# Mutating a nanobody against a RelE/ParE family toxin

The target was a type II toxin-antitoxin system RelE/ParE family toxin from unclassified Endozoicomonas.

Target sequence, possibly a single domain: MQVIWEIRAEQDLVEYQDYIHQFNPEASIQVVDRIFARLDTLVDQPLTGKPGRIHGTREFAIPDLPWTLIYRMQEVNLIVVVLHHRRKKPFTE

Starting nanobody, numbered sequentially along the chain: QVQLQESGGGLVQAGGSLRLSCAVSGITSSTYSMYWYRQAPGKQRELVAIIYFIDYTIYADSAKGRFTISRDNTKNTVYLQMDNLKPEDTAVYYCNARYRGTSYWGQGTQVTVSS

The predicted pose of the binder on its target:
């Protein structure tokens, strides 16, 4: 199974990493490491996420972090579409 | 089984460039994340750059703007292009692959930057 990161999700990751980096560069790396560690687990068991609010997506809350991976599956690909922060408005798209 | 081999180190004058290579065998290309670390004598090992398995990259502040990490999937090799080298970049450089929760290390390659 391959992982594809849509441009919105990549922008989310960059934004969150840059924000944390301003206050703690080491923590910003640790957070990204944890996100990728959970994504690696999700690739092994892609149905672990809950059915998402947007039809055809699933949602996977990252333990101990305020982020949720929003993804869909297409053939043999896992497509990350949004990395959502719980203090932001729920996404509709 | 999984093996990492660094190459491309050497002696270079300040302001020069080197390209380090980390050749990977035993795992397929683009299924692992790659970290470059360095360790100068008497100092703790420090992170230099990361390329995650979706090609997302992070650079340590000391490397930003001067170093570029990249991956060549056809050769199963990760590169660290180092430009505008400074004497403080002198260290042994290590590659570290992370794949399915396991960490694999190369043996290191020496980079020496003379003034």
């Amino acid at each position: 199974m391959q992982v594809i990161w849509e441009i919105r999700a990549e922008q989310d990751l960059v934004e969150y990493q840059d924000y944390i980096h301003q206050f703690n560069p080491e923590a910003s790396i640790q957070v990204v490491d944890r996100i990728f560690a959970r994504l690696d687990t999700l690739v092994d068991q892609p149905l672990t996420g809950k059915p998402g609010r947007i039809h055809g997506t699933r949602e996977f809350a990252i333990p101990d972090l305020p982020w949720t991976l929003i993804y869909r599956m297409q053939e043999v690909n896992l497509i990350v579409v949004v990395l959502h922060h719980r203090r932001k408005k729920p996404f509709t798209e | 089984q999984v093996q990492l081999q660094e190459s491309g180190g050497g002696l270079v004058q300040a302001g020069g460039s080197l390209r380090l290579s980390c050749a990977v065998s035993g795992i397929t290309s683009s299924t692992y994340s790659m970290y470059w670390y360095r360790q100068a004598p008497g100092k703790q090992r420090e992170l230099v750059a990361i390329i995650y398995f979706i090609d997302y990259t992070i650079y340590a502040d000391s490397a930003k703007g001067r170093f570029t990490i990249s991956r060549d999937n056809t050769k199963n090799t990760v590169y660290l292009q180092m430009d505008n080298l400074k004497p403080e970049d002198t260290a042994v450089y290590y590659c570290n692959a992370r794949y399915r929760g396991t960490s694999y290390w190369g043996q290191g390659t020496q980079v020496t930057v003379s003034s």

All structures and outcomes were computed predictions, and none was measured in an assay.

## Trial 1: Y to R at position 56, G to I at position 101

The starting nanobody was the first baseline, the best design so far against which each trial was compared. Its Y56, in CDR2, lay against target L13, V32 and F36, while G101, in CDR3, grazed target D40. With these mutations, predicted affinity fell sharply. No reliable complex emerged. A charged arginine probably suited the nonpolar patch poorly, although the added bulk at 101 may also have mattered.

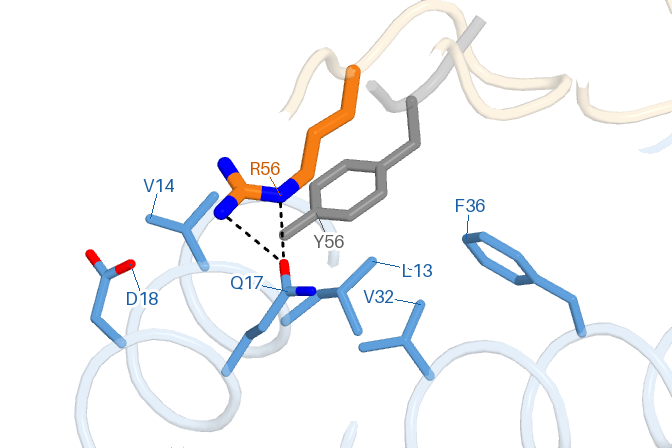
Y to R at position 56 beside target L13, V32 and F36, with the old side chain gray, the new one orange and target residues blue. Each close-up shows one of several predicted models, with close polar atoms joined by dashes; the discussion ignores those that don't recur across predictions.

## Trial 2: Y to M at position 52, R to H at position 100

Binder Y52, in CDR2, rested on target V32, D33 and F36 and hydrogen-bonded to D33. Binder R100, in CDR3, brushed target D40 and D44. Upon mutation, the complex was predicted to form far less readily. Its geometry was uncertain. Methionine lacks tyrosine's ring and hydroxyl, and histidine is mostly uncharged, so either change could have been responsible.

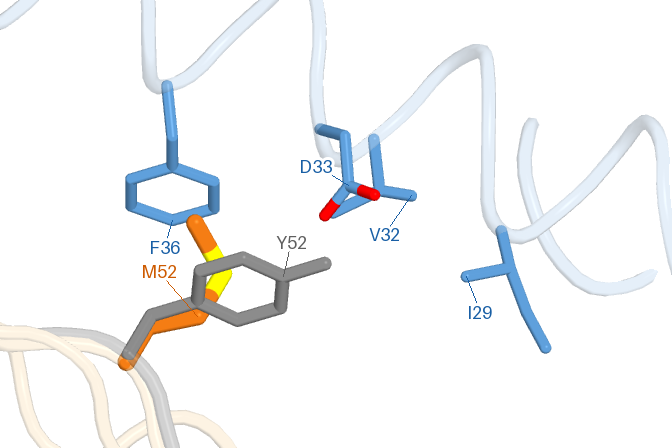
Y to M at position 52, overlaid on the baseline pose, near target V32, D33 and F36.

## Trial 3: I to R at position 50, Y to W at position 56

In CDR2, binder I50 lightly touched target I29 and D33, while Y56 covered target L13, V32 and F36. Against the baseline, the mutant was predicted to be a much poorer binder. It could not be placed with confidence. Both replacements were larger and may have crowded the interface.

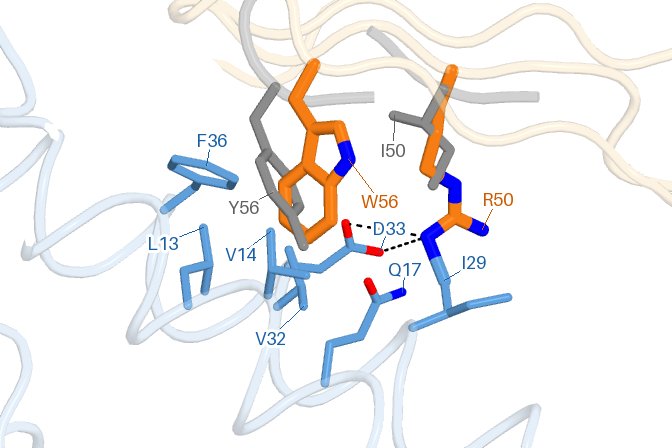
I to R at position 50 and Y to W at position 56, with target L13, I29, V32, D33 and F36.

## Trial 4: Y to F at position 52

This mutation removed only the hydroxyl of binder Y52, the residue hydrogen-bonded to target D33. It was expected to lower affinity. No dependable pose remained even though the ring was kept, suggesting that the hydrogen bond helped to anchor the nanobody.

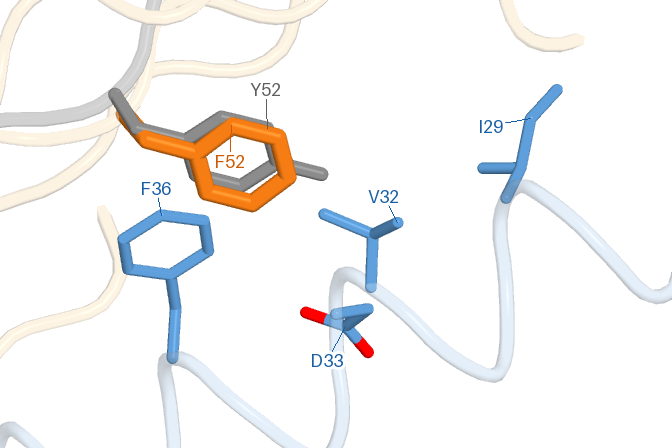
Y to F at position 52 beside target V32, D33 and F36.

## Trial 5: R to K at position 98

Binder R98, in CDR3, made only glancing contact with target D33. The mutation appeared to have essentially no effect on predicted binding, and the baseline was retained. K98 touched D33 just as lightly, so this peripheral site seemed to accept either positive side chain.

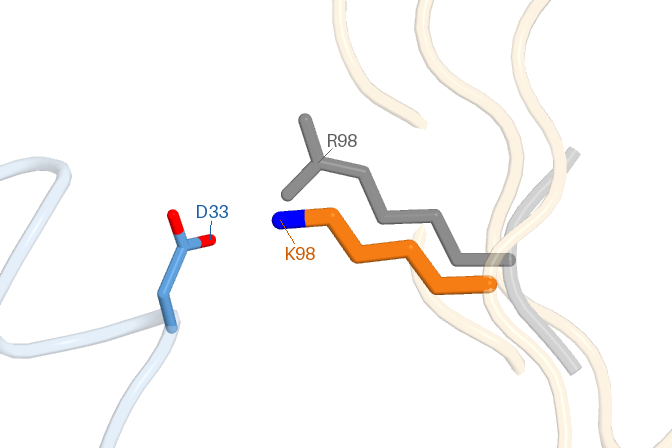
R to K at position 98 near target D33.

## Trial 6: M to V at position 34, I to T at position 54

Binder M34, in CDR1, had no stable target contact, whereas I54, in CDR2, nestled against target V3, W5 and F36. Modeling suggested that the pair greatly loosened binding. The complex was poorly defined. The likelier cause was threonine, which brought a hydroxyl to a hydrophobic site, but it was not tested alone.

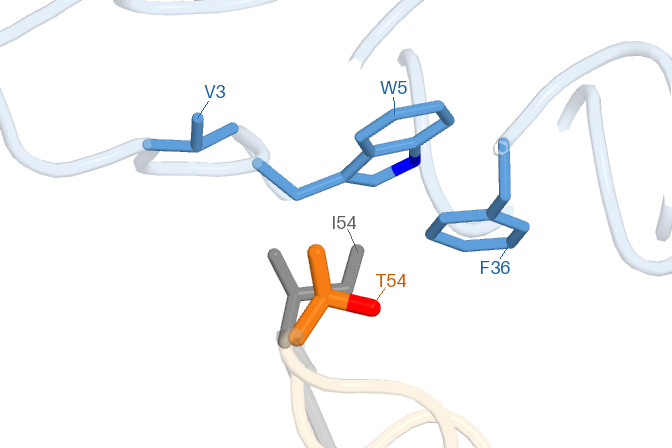
I to T at position 54, overlaid on the baseline pose, near target V3, W5 and F36.

## Trial 7: Y to L at position 52, Y to F at position 56

Both binder tyrosines contacted target V32 and F36, with Y52 also hydrogen-bonding to D33 and Y56 reaching L13. With these mutations, predicted affinity dropped steeply. No trustworthy pose was found. Leucine could not bond to D33, which fitted the earlier losses at 52 and left the effect of F56 unresolved.

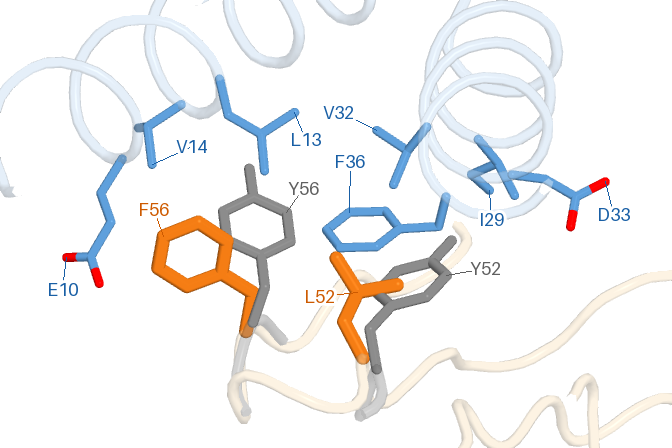
Y to L at position 52 and Y to F at position 56, with target L13, V32, D33 and F36.

## Trial 8: M to V at position 34, Y to R at position 99

Neither binder M34 nor Y99, in CDR3, touched the target consistently. Upon mutation, the complex was predicted to form more readily, and this design became the baseline. V34 stayed clear of the target, while R99 grazed target D40. Positive charge near that acidic residue may have helped, although the two mutations were not separated. The tolerance of V34 here also pointed toward T54 as the problem in trial 6.

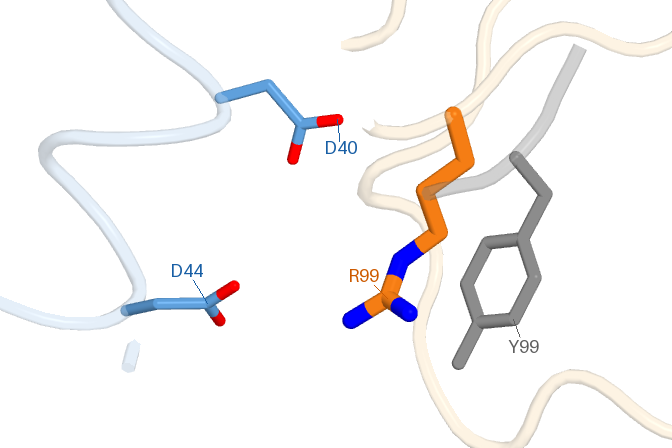
Y to R at position 99 near target D40 and D44.

## Trial 9: I to F at position 54, Y to Q at position 56

Binder I54 sat against target V3, W5 and F36, and Y56 now spanned target L13, V14, V32 and F36. Relative to the baseline, these mutations were predicted to make a far weaker binder. Its placement was unreliable. Phenylalanine may have been too bulky at 54, and glutamine replaced a broad ring with a polar side chain.

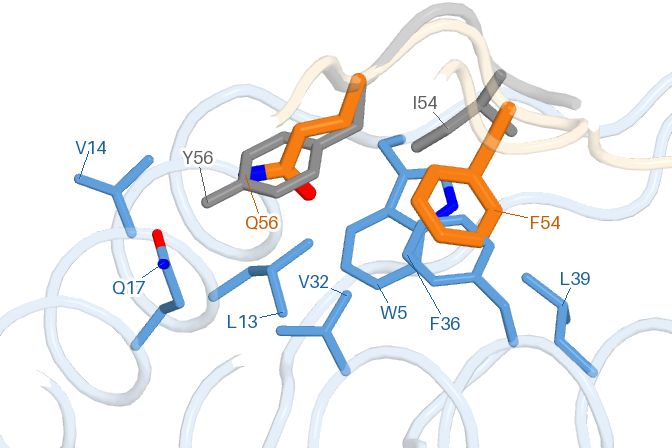
I to F at position 54 and Y to Q at position 56, overlaid on the baseline pose, with target W5, L13, V32 and F36.

## Trial 10: Y to P at position 52, R to N at position 100

Binder Y52 retained its hydrogen bond to target D33. Binder R100 now lay along target D40 and D44, with a backbone hydrogen bond to the former and a salt bridge to the latter. The mutations were expected to lower affinity substantially. No convincing complex formed. Proline removed the hydroxyl and may have distorted CDR2, while asparagine gave up the charge.

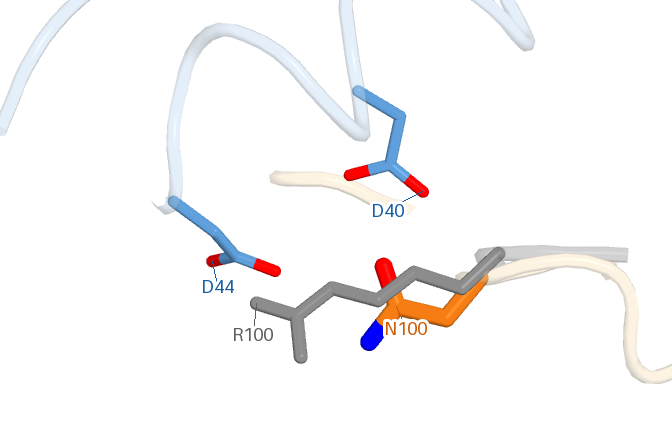
R to N at position 100, overlaid on the baseline pose, near target D40 and D44.

## Trial 11: T to R at position 31

Binder T31, in CDR1, only skimmed target D40 and V43. The mutation appeared to improve predicted binding greatly and was carried forward. R31 packed against both residues and formed salt bridges with target D40 and D44. Elsewhere in the binder, R99 gained a salt bridge to D40 and Y52 packed against D33, while R100 lost its backbone hydrogen bond. Arginine's length and charge probably let it engage an acidic patch that threonine had scarcely reached.

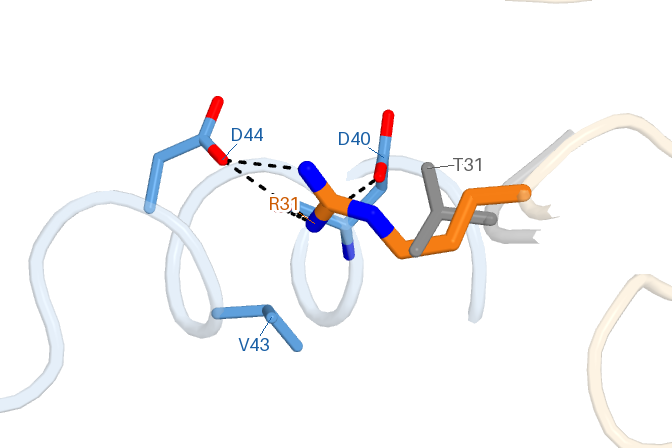
T to R at position 31 beside target D40, V43 and D44.

## Trial 12: R to K at position 100

Binder R100 formed salt bridges with target D40 and D44. The modeled complex suggested that lysine left binding about the same, so the baseline stood. K100 paired only with D44, and the binder's framework residue D61 lost its hydrogen bond to target H21. Retaining a positive charge was apparently enough, and neither lost contact seemed essential.

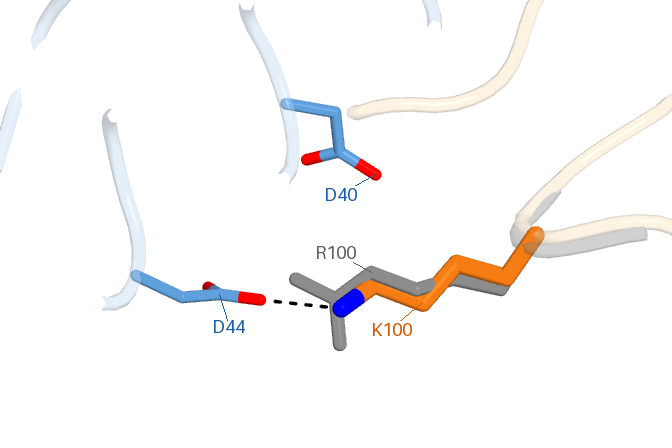
R to K at position 100 beside target D40 and D44.

## Trial 13: I to V at position 54, Y to F at position 56

Binder I54 contacted target V3, W5 and F36, and Y56 contacted target L13, V14, V32 and F36. With these mutations, predicted affinity rose, giving a new baseline. V54 and F56 kept the same partners, and binder I50 settled against target I29. Slightly smaller, fully nonpolar side chains may have allowed a closer fit, though neither could be credited alone. This result also implicated L52, rather than F56, in trial 7.

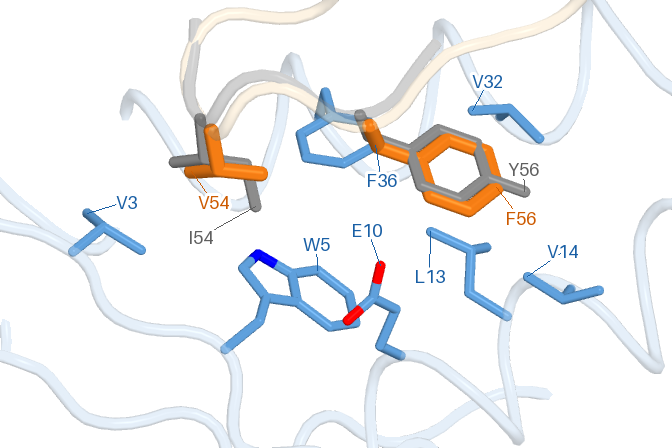
I to V at position 54 and Y to F at position 56, with target V3, W5, L13, V14, V32 and F36.

## Trial 14: I to V at position 58

Binder I58, in CDR2, leaned on target Q17, I29 and V32. Upon mutation, the complex was predicted to form about as readily, and I58 was kept. The shorter valine only brushed Q17 and I29, suggesting that close packing here contributed little.

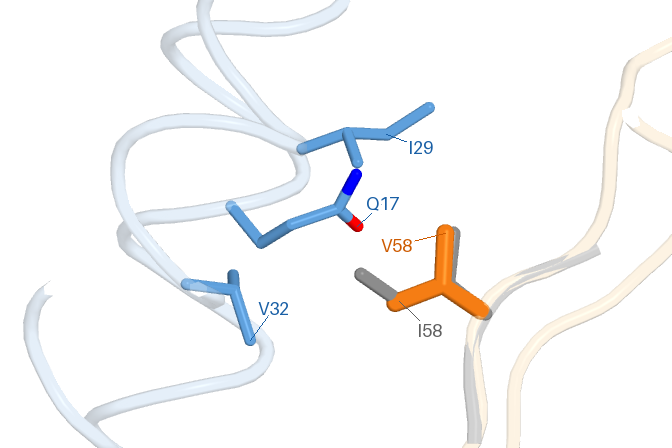
I to V at position 58 near target Q17, I29 and V32.

## Trial 15: S to N at position 33, D to G at position 55

Neither binder S33, in CDR1, nor D55, in CDR2, had a persistent target contact. Against the baseline, the mutant was predicted to be a better binder, and it became the new baseline. N33 and G55 also stayed off the target, so contacts did not explain the gain. Glycine may have eased the CDR2 turn, or losing a negative charge may have helped near an acidic surface.

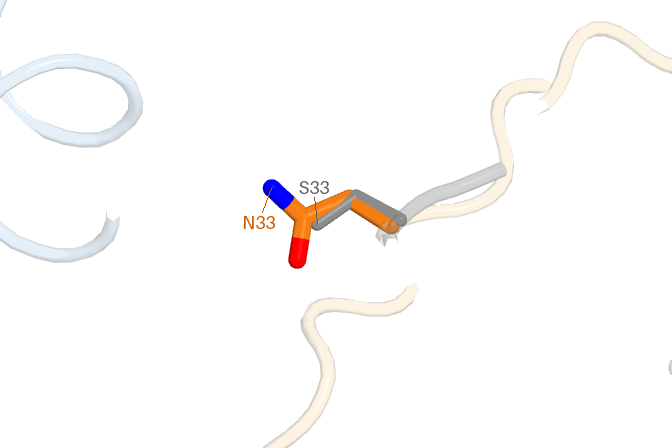
S to N at position 33, with no target residue close enough to be drawn.

## Trial 16: Y to F at position 35, V to T at position 54

Binder Y35, in CDR1, packed against and hydrogen-bonded to target D33, while V54 touched target V3, W5 and F36. The mutations were expected to lower affinity and were not kept. F35 lost the hydrogen bond and merely grazed target I29 and D33. T54 retained W5 and F36 but lost V3. Binder F53 also left V3, and F56 lost a contact it had acquired with target E10. Removing a hydroxyl from a polar site and adding one to a nonpolar site could both have contributed.

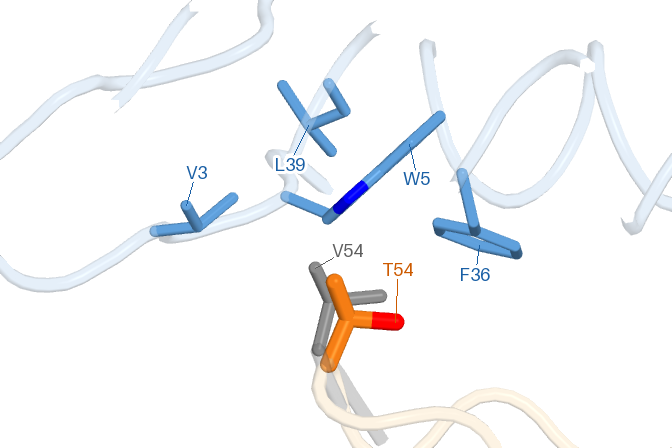
V to T at position 54 near target V3, W5 and F36.

## Trial 17: Y to K at position 35, F to E at position 53

Binder Y35 hydrogen-bonded to target D33, and F53, in CDR2, lay against target V3, F36, L39 and D40. The mutations appeared to impair predicted binding severely and were discarded. K35 formed a salt bridge with D33, but E53 placed a negative charge beside D40. Binder R31 lost its packing on D40, R99 its salt bridge there, and F56 its contact with E10. Repulsion and lost hydrophobic packing probably outweighed any benefit from lysine.

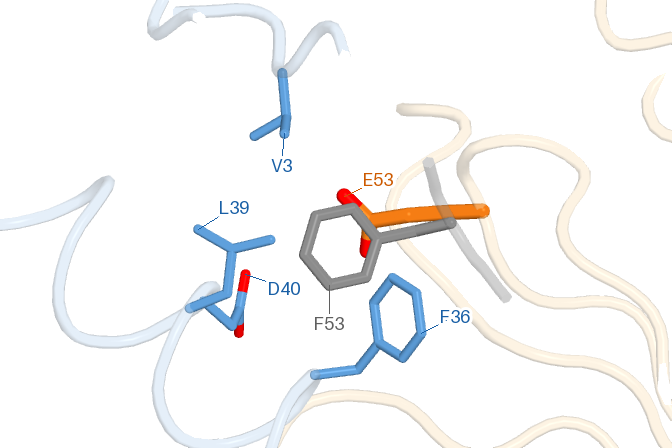
F to E at position 53 near target V3, F36, L39 and D40.

## Trial 18: R to I at position 31, R to S at position 99

Binder R31 packed against target D40 and V43 and formed salt bridges with D40 and D44, while R99 also paired with D40. The modeled complex suggested much looser binding, and the baseline was retained. I31 preserved the packing without the salt bridges, and S99 made no lasting contact. Binder F53 and F56 also lost target D40 and E10, respectively. Packing alone apparently could not replace charge at this patch.

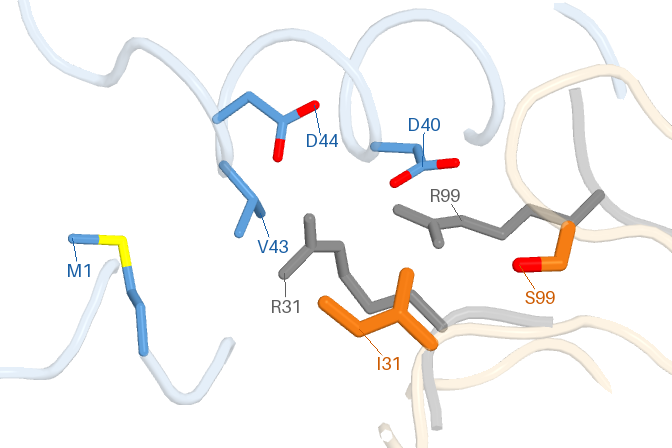
R to I at position 31 and R to S at position 99, with target D40, V43 and D44.

## Trial 19: R to T at position 31, F to Y at position 56

These mutations restored the starting residues in place of binder R31, salt-bridged to target D40 and D44, and F56, which covered target E10, L13, V14, V32 and F36. With this change, predicted affinity fell, and the baseline stood. T31 packed against and hydrogen-bonded to D40, which binder R100 now also packed against. Y56 kept the ring's contacts and added a hydrogen bond to target Q17. These gains probably did not compensate for the lost salt bridges, consistent with trial 11.

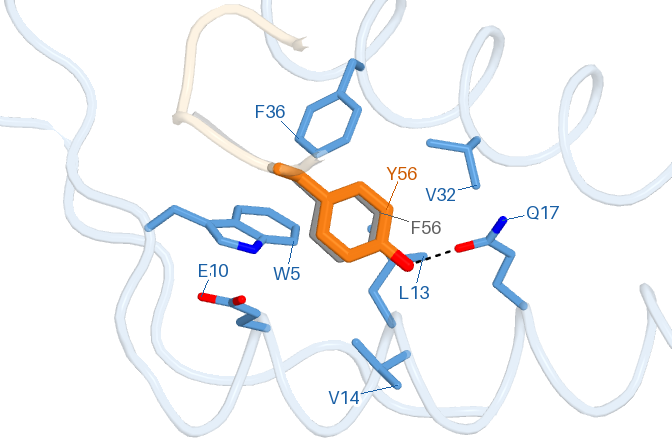
F to Y at position 56 near target L13, V14, Q17, V32 and F36.

## Final design

The best design came from trial 15. It had a confidently modeled interface and was predicted to bind far better than the starting nanobody. Its mutations were T to R at position 31, S to N at 33, M to V at 34, I to V at 54, D to G at 55, Y to F at 56 and Y to R at 99.

Final sequence: QVQLQESGGGLVQAGGSLRLSCAVSGITSSRYNVYWYRQAPGKQRELVAIIYFVGFTIYADSAKGRFTISRDNTKNTVYLQMDNLKPEDTAVYYCNARRRGTSYWGQGTQVTVSS

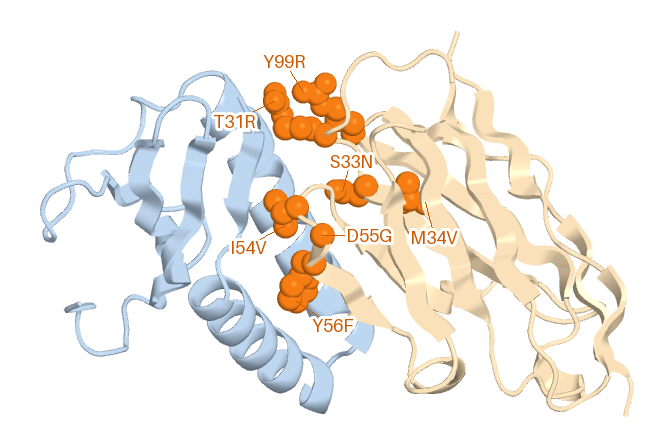
The final complex, with the target pale blue, the binder pale orange and side chains that differ from the start as orange spheres.

## What the target wants from a binder

The predictions favored nonpolar CDR2 side chains over the surface around target F36: phenylalanine at binder positions 53 and 56, and a compact, branched residue such as valine at 54. Binder I50 and I58 extended this packing to target I29, with valine tolerated at 58. At target D33, the predictions favored tyrosine hydroxyls from binder positions 52 and 35. The evidence was firmer for 52, where every replacement tried belonged to a weaker design.

At target D40 and D44, the predictions favored long, positive side chains: arginine at binder position 31 most clearly, arginine at 99, and arginine or lysine at 100. They disfavored removing those charges, placing an acid at 53, and introducing polar or oversized residues at 54 or 56, although these warnings came from paired mutations.